Designing a minibinder for a DUF3861 family protein

A greasy patch surrounded by charges asks two things of a binder: it must cover the nonpolar side chains, and it must get along with the acids and bases at the rim. That was the problem posed by this site on a DUF3861 family protein from Gammaproteobacteria.

The target sequence: MAKHNQYRVIVEQISDDNQAIKALSFEYEDREDLFKTIEAIGDHSEIDKGQAPRLTLALRLLGPMMMAERKHELFKDFIPHFKTFMQNLKSKVKSAKPAS

The starting design, a 74-residue minibinder: DEEEDEPISDAEFERLMDVMYDAGQRLVRRLRAAGFSEAEVERRMLRFYAERFDIAFIRGRKAAQKLEAELLAQ

Predicted starting complex, target first:
């Protein structure tokens, strides 16, 4: 049914001497090409290009986990707002780029 | 995904969220019954939601209605 991209996220806390103090990693799957999405948001959302990787990764990670936790009180009331944010972001990116 | 790009209504969205959540939880129960570890159950559950997340949040009403029908027919 679906083509999946698999990603590994590695986060390191680094010291003043640029040495790794702590690290974690995890993997996640997504149908979307993360790097193309970062490019689209950076080019067409009017959000600073330097922030596009942070924003894009955060959104791709948060969405599926909120679905898994849909009954949790923190997410129950937030999910409609996340929907609105995602739809507004898509609309802004779509209106700024040529039809594909 | 770009043809008739009508927004999904709030009621349609909430219904789809419930349908998707229930389908994912059914998957979890089947995986546990088949003996998968909790780490594997979590990974497969998150994949299930990730595959369908964009349809509910980003794509238009036609894609969302199709997804809902497919999940209910399951």
């Amino acid at each position: 049914m679906a083509k999946h991209n698999q990603y590994r996220v590695i986060v390191e806390q680094i010291s003043d001497d640029n040495q790794a103090i702590k690290a974690l990693s995890f993997e996640y799957e997504d149908r979307e090409d993360l790097f193309k999405t970062i490019e689209a948001i950076g080019d067409h959302s009017e959000i600073d290009k330097g922030q596009a990787p942070r924003l894009t990764l955060a959104l791709r990670l948060l969405g599926p986990m909120m679905m898994a936790e849909r009954k949790h009180e923190l997410f129950k009331d937030f999910i409609p707002h996340f929907k609105t944010f995602m739809q507004n972001l898509k609309s802004k990116v779509k209106s700024a780029k040529p039809a594909s | 995904d770009e043809e008739e790009d009508e927004p999904i209504s709030d009621a349609e969205f909430e219904r789809l969220m419930d349908v998707m959540y229930d389908a994912g939880q059914r998957l979890v129960r089947r995986l546990r019954a088949a003996g998968f570890s909790e780490a594997e159950v979590e990974r497969r559950m998150l994949r299930f939601y990730a595959e369908r997340f964009d349809i509910a949040f980003i794509r238009g009403r036609k894609a969302a209605q199709k997804l809902e029908a497919e999940l209910l027919a399951q």

The binder met the target mainly through two helices. The first placed its Glu14 and Asp18 against target Arg70, while the second laid its Tyr49, Phe53 and Phe57 across the patch around target Pro64, Met67 and Phe82. At each step, a script made one or two substitutions in the baseline, meaning the best binder so far. Every structure and binding verdict here came from computation, not measurement.

According to the structural model, the first step, Met20His + Tyr49Trp, decreased binding. The binder's Met20 had rested on target Met67, a contact the more polar histidine did not keep, while Trp49 covered target Pro64, Met67 and Ala68 as tyrosine had. The lost packing was a plausible cause, but the bulkier ring could not be ruled out.

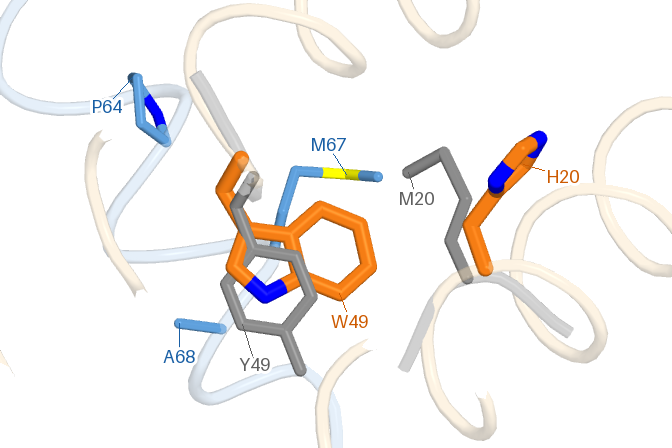
Met20His + Tyr49Trp, with old side chains in gray, new ones in orange, and target Pro64, Met67 and Ala68 in blue. The close-ups each come from a single predicted structure, whose polar contacts are dashed; the description keeps to bonds found in a majority of the models.

With Tyr49Gln installed, the design was predicted to be an equivalent binder. Glutamine lay against the same target residues as tyrosine, suggesting that this position did not need an aromatic ring. A tie did not replace the baseline, so the starting design stayed.

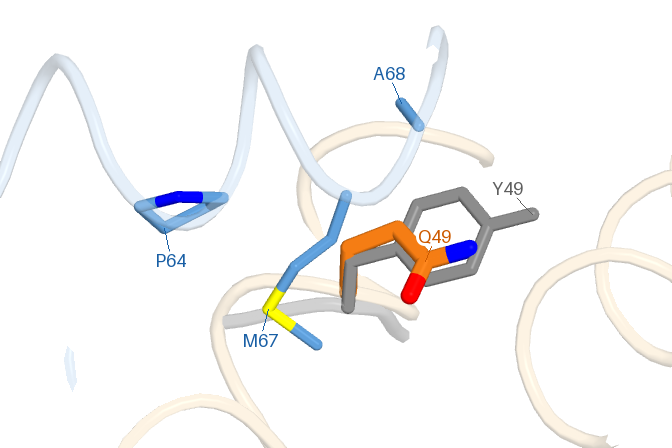
Tyr49Gln beside target Pro64, Met67 and Ala68.

When Asp18Glu + Tyr49Gln was modeled, the complex was essentially unaffected. The binder's Gln49 again stood in for tyrosine. On the first helix, Asp18 had formed a salt bridge with target Arg70, which the longer glutamate only grazed, so that bridge appeared dispensable.

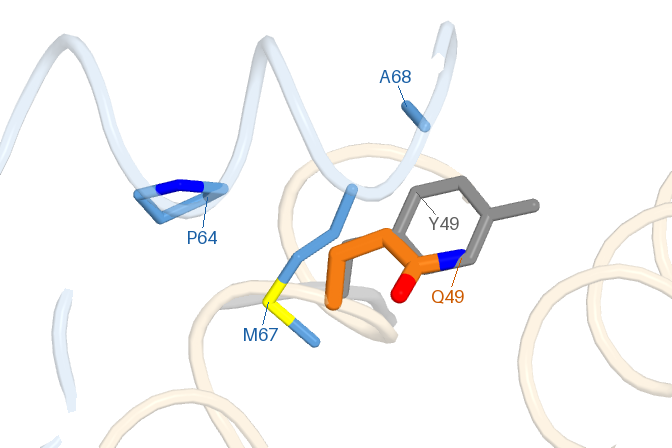
Tyr49Gln, one of this pair, with target Pro64, Met67 and Ala68.

Ser9Trp + Asp54Glu rendered the binder neither more nor less potent in the prediction. Its loop residue Ser9 had only brushed target Lys83, and tryptophan found no lasting partner. On the second helix, Glu54 preserved the salt bridge to target Arg60 but remained near the negative charge of target Glu32, now touching it.

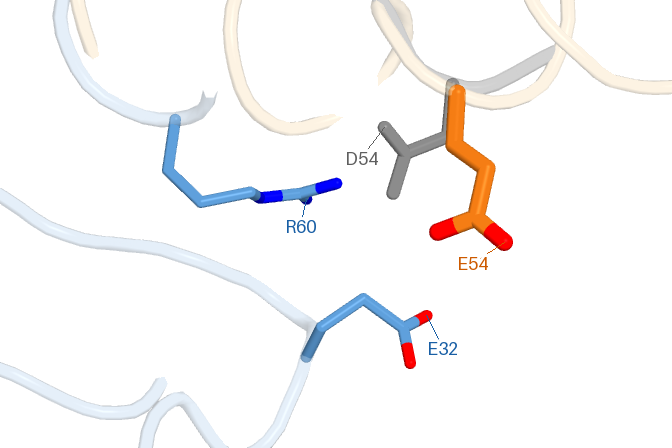
Asp54Glu with target Glu32 and Arg60.

The model indicated that Glu2Asp + Ile8Leu left binding about the same. Both sat in the binder's opening loop, where the shorter Asp2 let go of target Lys94 and Leu8 turned a glancing contact with target Lys83 into a backbone hydrogen bond. These changes may have offset each other or simply mattered little.

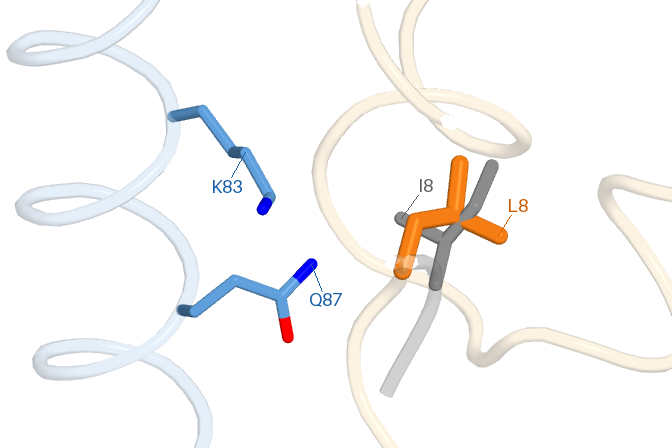
Ile8Leu near target Lys83 and Gln87.

With Glu4Asp + Phe13Trp in place, the design was predicted to be a superior binder, and it became the baseline. Binder position 4 had no stable contact with either acid. On the first helix, Trp13 kept phenylalanine's contacts with target Ile79 and Lys83 and also reached Pro80. The broader ring was the likelier source of the gain, although neither substitution was tested alone.

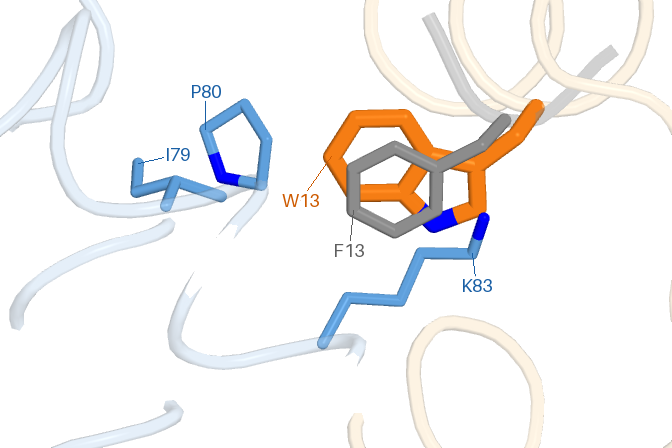
Phe13Trp against target Ile79, Pro80 and Lys83.

Modeling Phe57Asp left the complex about as stable as the baseline. The ring had nestled among target Met67, Ile79, Phe82, Lys83 and Met86. Aspartate gave that up, instead hydrogen bonding to target Gln87 and making a backbone hydrogen bond with target Lys90. Those polar contacts may have compensated for a loss that would usually be costly.

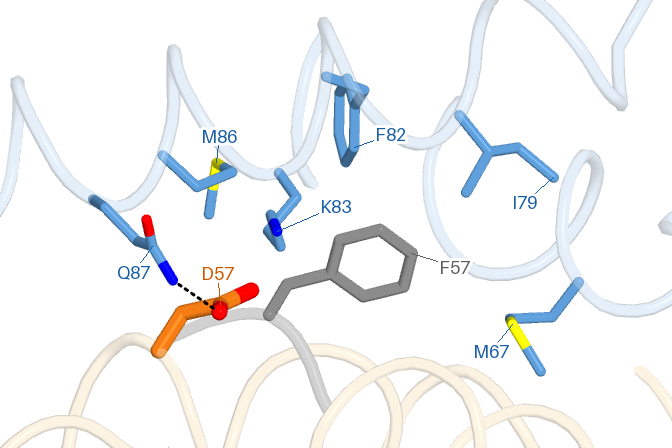
Phe57Asp among target Met67, Ile79, Phe82, Lys83, Met86 and Gln87.

Glu51Trp raised the binder's predicted potency and was carried forward. This second-helix glutamate had touched target His4 and Arg31 and hydrogen bonded to the histidine. Tryptophan lost the bond but kept both neighbors. Histidine and arginine have flat groups that pack well against aromatic rings, which probably outweighed a hydrogen bond that had to compete with water.

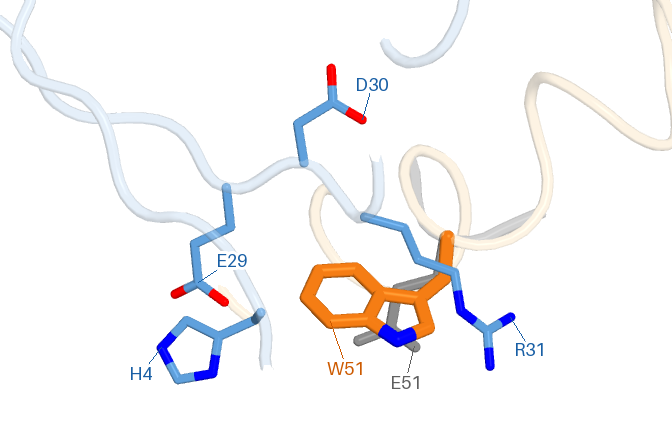
Glu51Trp beside target His4, Glu29, Asp30 and Arg31.

According to the model, Met17Phe + Asp18Ser decreased binding sharply. The binder's Met17 had leaned on target Arg70, and phenylalanine extended to target Met67 and Ile79, both of which the binder's Phe57 lost. Ser18 also gave up salt bridges to target Arg70 and Lys71. Crowding by the new ring, the missing charge or both could have been responsible.

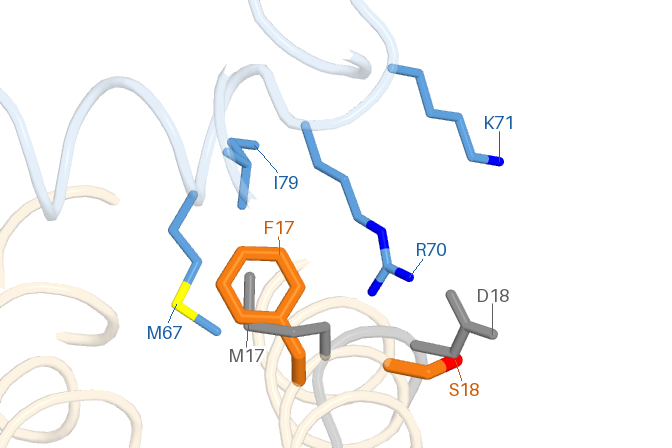
Met17Phe + Asp18Ser with target Met67, Arg70, Lys71 and Ile79.

Carrying Arg47Met + Phe57Met, the design was expected to match the baseline. Met47 traded a salt bridge with target Glu29 for packing along target His4, Glu29, Asp30 and Arg31. Met57 held on to target Phe82, Lys83 and Met86 but lost Met67 and Ile79. Gains at one position may have balanced losses at the other.

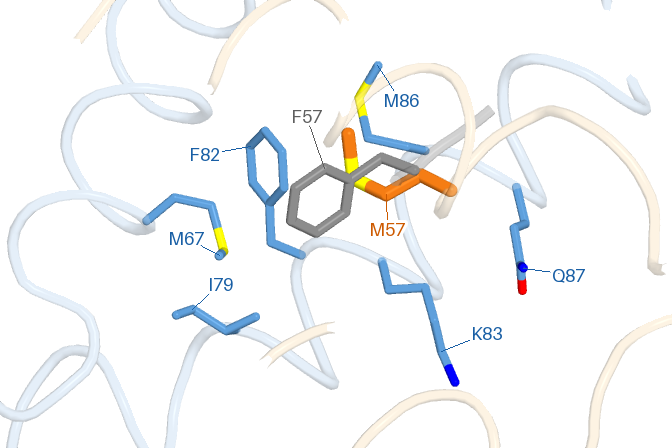
Phe57Met among target Met67, Ile79, Phe82, Lys83 and Met86.

When Arg47His + Asp54Glu was modeled, the complex was destabilized. His47 touched target His4 but replaced the salt bridge to target Glu29 with a hydrogen bond, while Glu54 kept aspartate's partners. Since Asp54Glu had been tolerated in an earlier pair, suspicion fell on the histidine, which perhaps lost the charge pairing without gaining methionine's wider packing.

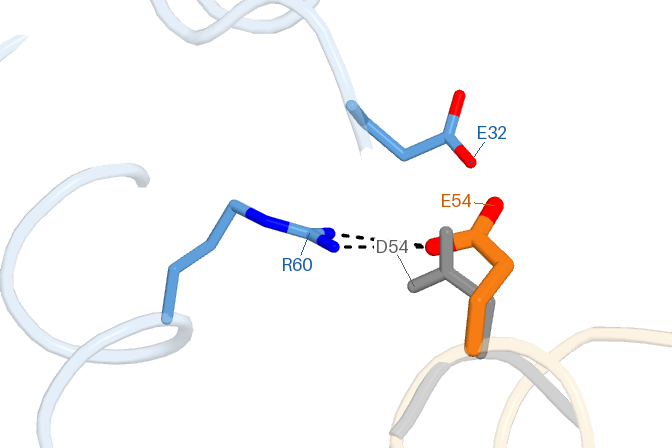
Asp54Glu, one of this pair, beside target Glu32 and Arg60.

Glu14Thr + Phe53Leu rendered the binder less potent in the model. Thr14 could not maintain the salt bridge to target Arg70. Leu53 still sat on target Gly63, Pro64 and Met67, but no longer reached Arg60, Phe82 or Met86 as the ring had. Both binder helices lost contacts, so the cost could not be assigned to one.

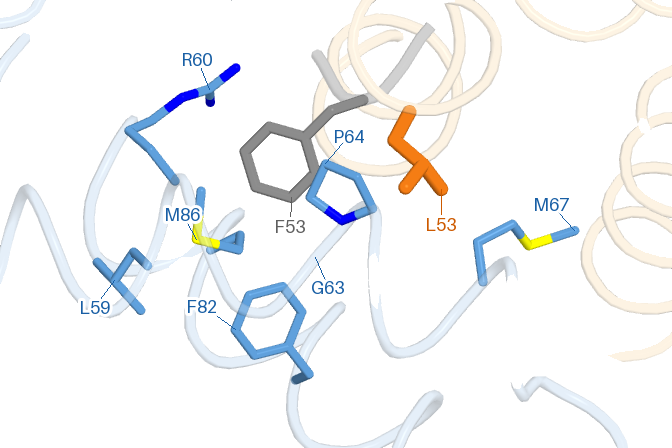
Phe53Leu with target Arg60, Gly63, Pro64, Met67, Phe82 and Met86.

By the model's account, Phe53Arg greatly decreased binding. The variant could not be placed reliably on the target, so its contacts were unknown. A reasonable inference was that a long, positive side chain suited neither the largely nonpolar surface the ring had covered nor the adjacent target Arg60.

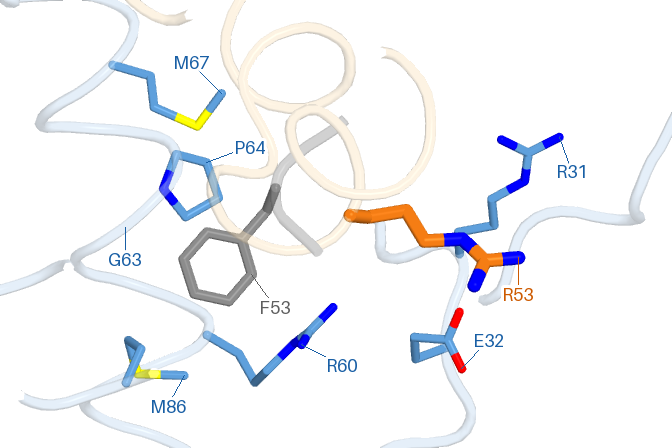
Phe53Arg laid onto the earlier design's pose, near target Arg60, Pro64, Met67 and Met86.

With Asp5Tyr installed, the design was predicted to be an inferior binder. This loop aspartate had paired with target Lys94, whereas tyrosine made no consistent contact. The loss of that attraction may have contributed, along with more distant changes: the binder's Phe53 slipped off target Met67 and Met86, and its Asp18 parted from target Lys71.

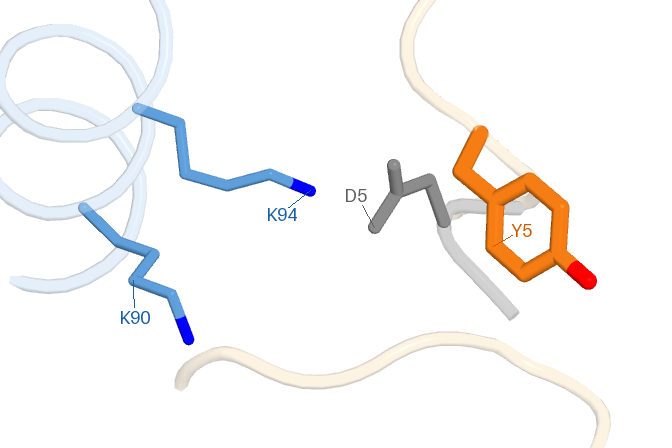
Asp5Tyr near target Lys90 and Lys94.

When Asp18Thr + Phe53Asn was modeled, the stability of the complex hardly changed. Thr18 lost the salt bridges to target Arg70 and Lys71, and Asn53 kept only target Pro64 and Met67. The binder's Met17 and Ala56 picked up target Met67 as its Met20 let go, but the contacts did not fully explain why so much could be given up.

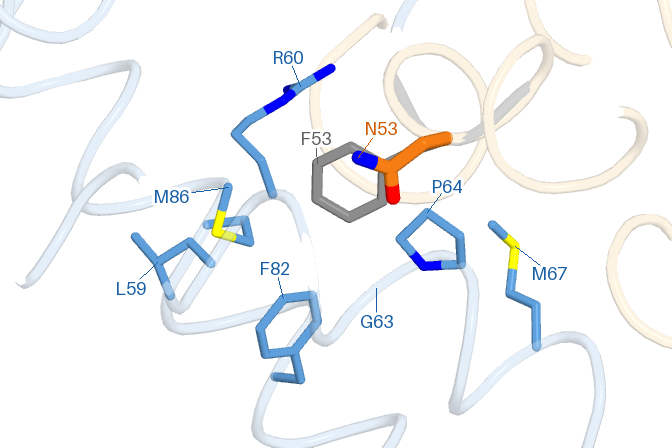
Phe53Asn with target Arg60, Gly63, Pro64, Met67, Phe82 and Met86.

Ile8Leu on its own made no real difference to predicted potency. Both isomers merely skimmed target Lys83, and the backbone hydrogen bond seen earlier with leucine did not return. This loop position seemed indifferent to where its side chain branched.

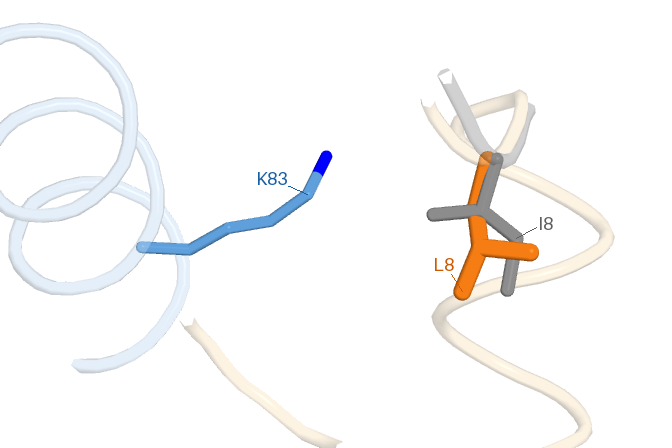
Ile8Leu beside target Lys83.

According to the structural model, Glu2Asp + Arg59Lys increased binding, and the pair joined the baseline. Neither acid at binder position 2 held on to the target. Just past the second helix, Arg59 had formed a salt bridge with target Glu32, while lysine only brushed target Gln87 and Lys90. The contacts offered no clear reason for the gain.

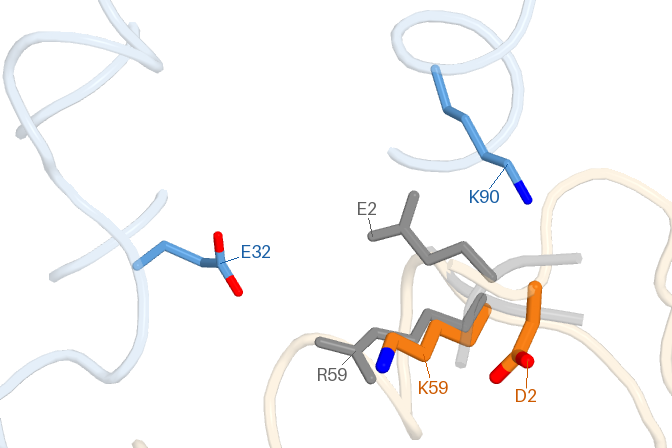
Glu2Asp + Arg59Lys with target Glu32 and Lys90.

With Phe57Met alone, the design was predicted to be a poorer binder. Methionine retained target Phe82, Lys83 and a backbone hydrogen bond to Gln87, but lost Met67, Ile79 and Met86. The binder's Phe53 also came away from target Arg60 and Pro64. Unlike aspartate, methionine brought no new polar contacts, and this time there was no Met47 that might have compensated.

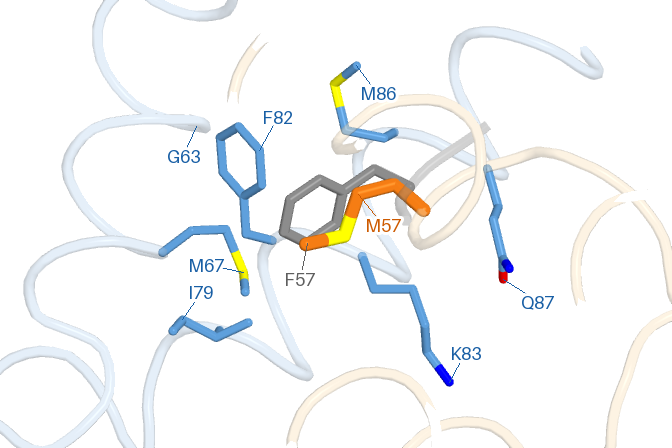
Phe57Met with target Met67, Ile79, Phe82, Lys83, Met86 and Gln87.

The best design overall carried Glu2Asp + Glu4Asp + Phe13Trp + Glu51Trp + Arg59Lys. It was predicted to bind far better than the starting design, with a confidently modeled interface.

Its sequence: DDEDDEPISDAEWERLMDVMYDAGQRLVRRLRAAGFSEAEVERRMLRFYAWRFDIAFIKGRKAAQKLEAELLAQ

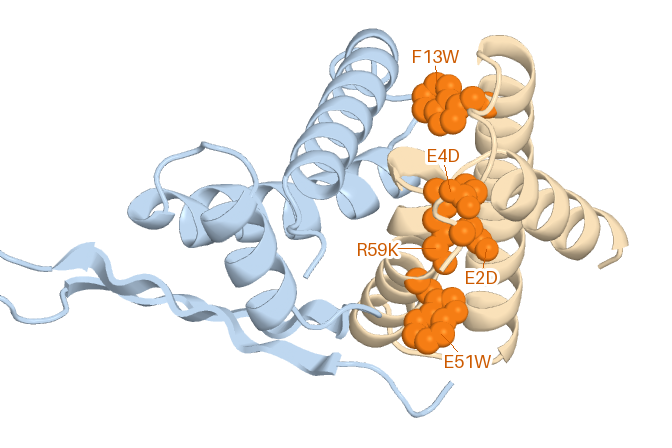
The whole final complex, with the target in pale blue, the binder in pale orange and the side chains that differ from the start as orange spheres.

Taken together, the predictions favored large aromatic side chains on either side of the central patch: binder Trp51 against target His4 and Arg31, the only gain traced to a single substitution, and probably Trp13 against target Ile79, Pro80 and Lys83. Between them, the binder's Phe53 and Phe57 covered the surface around target Pro64, Met67, Phe82 and Met86, supported by its Met20 and Tyr49. Nothing tried there did better, yet the rings were not indispensable, since Gln49, Asp57 and, in a pair, Asn53 were tolerated.

At the rim, the favored design kept complementary charges: binder Glu14 and the more replaceable Asp18 for target Arg70, Asp54 for target Arg60, and Arg43 and Arg47 for target Glu29. It also retained Asp5 and carried Lys59 together with Asp2. The predictions argued most strongly against arginine at binder position 53 and against Met17Phe + Asp18Ser. They also disfavored Asp5Tyr, Phe57Met alone, Glu14Thr + Phe53Leu, and the pairs that put histidine at binder position 20 or 47.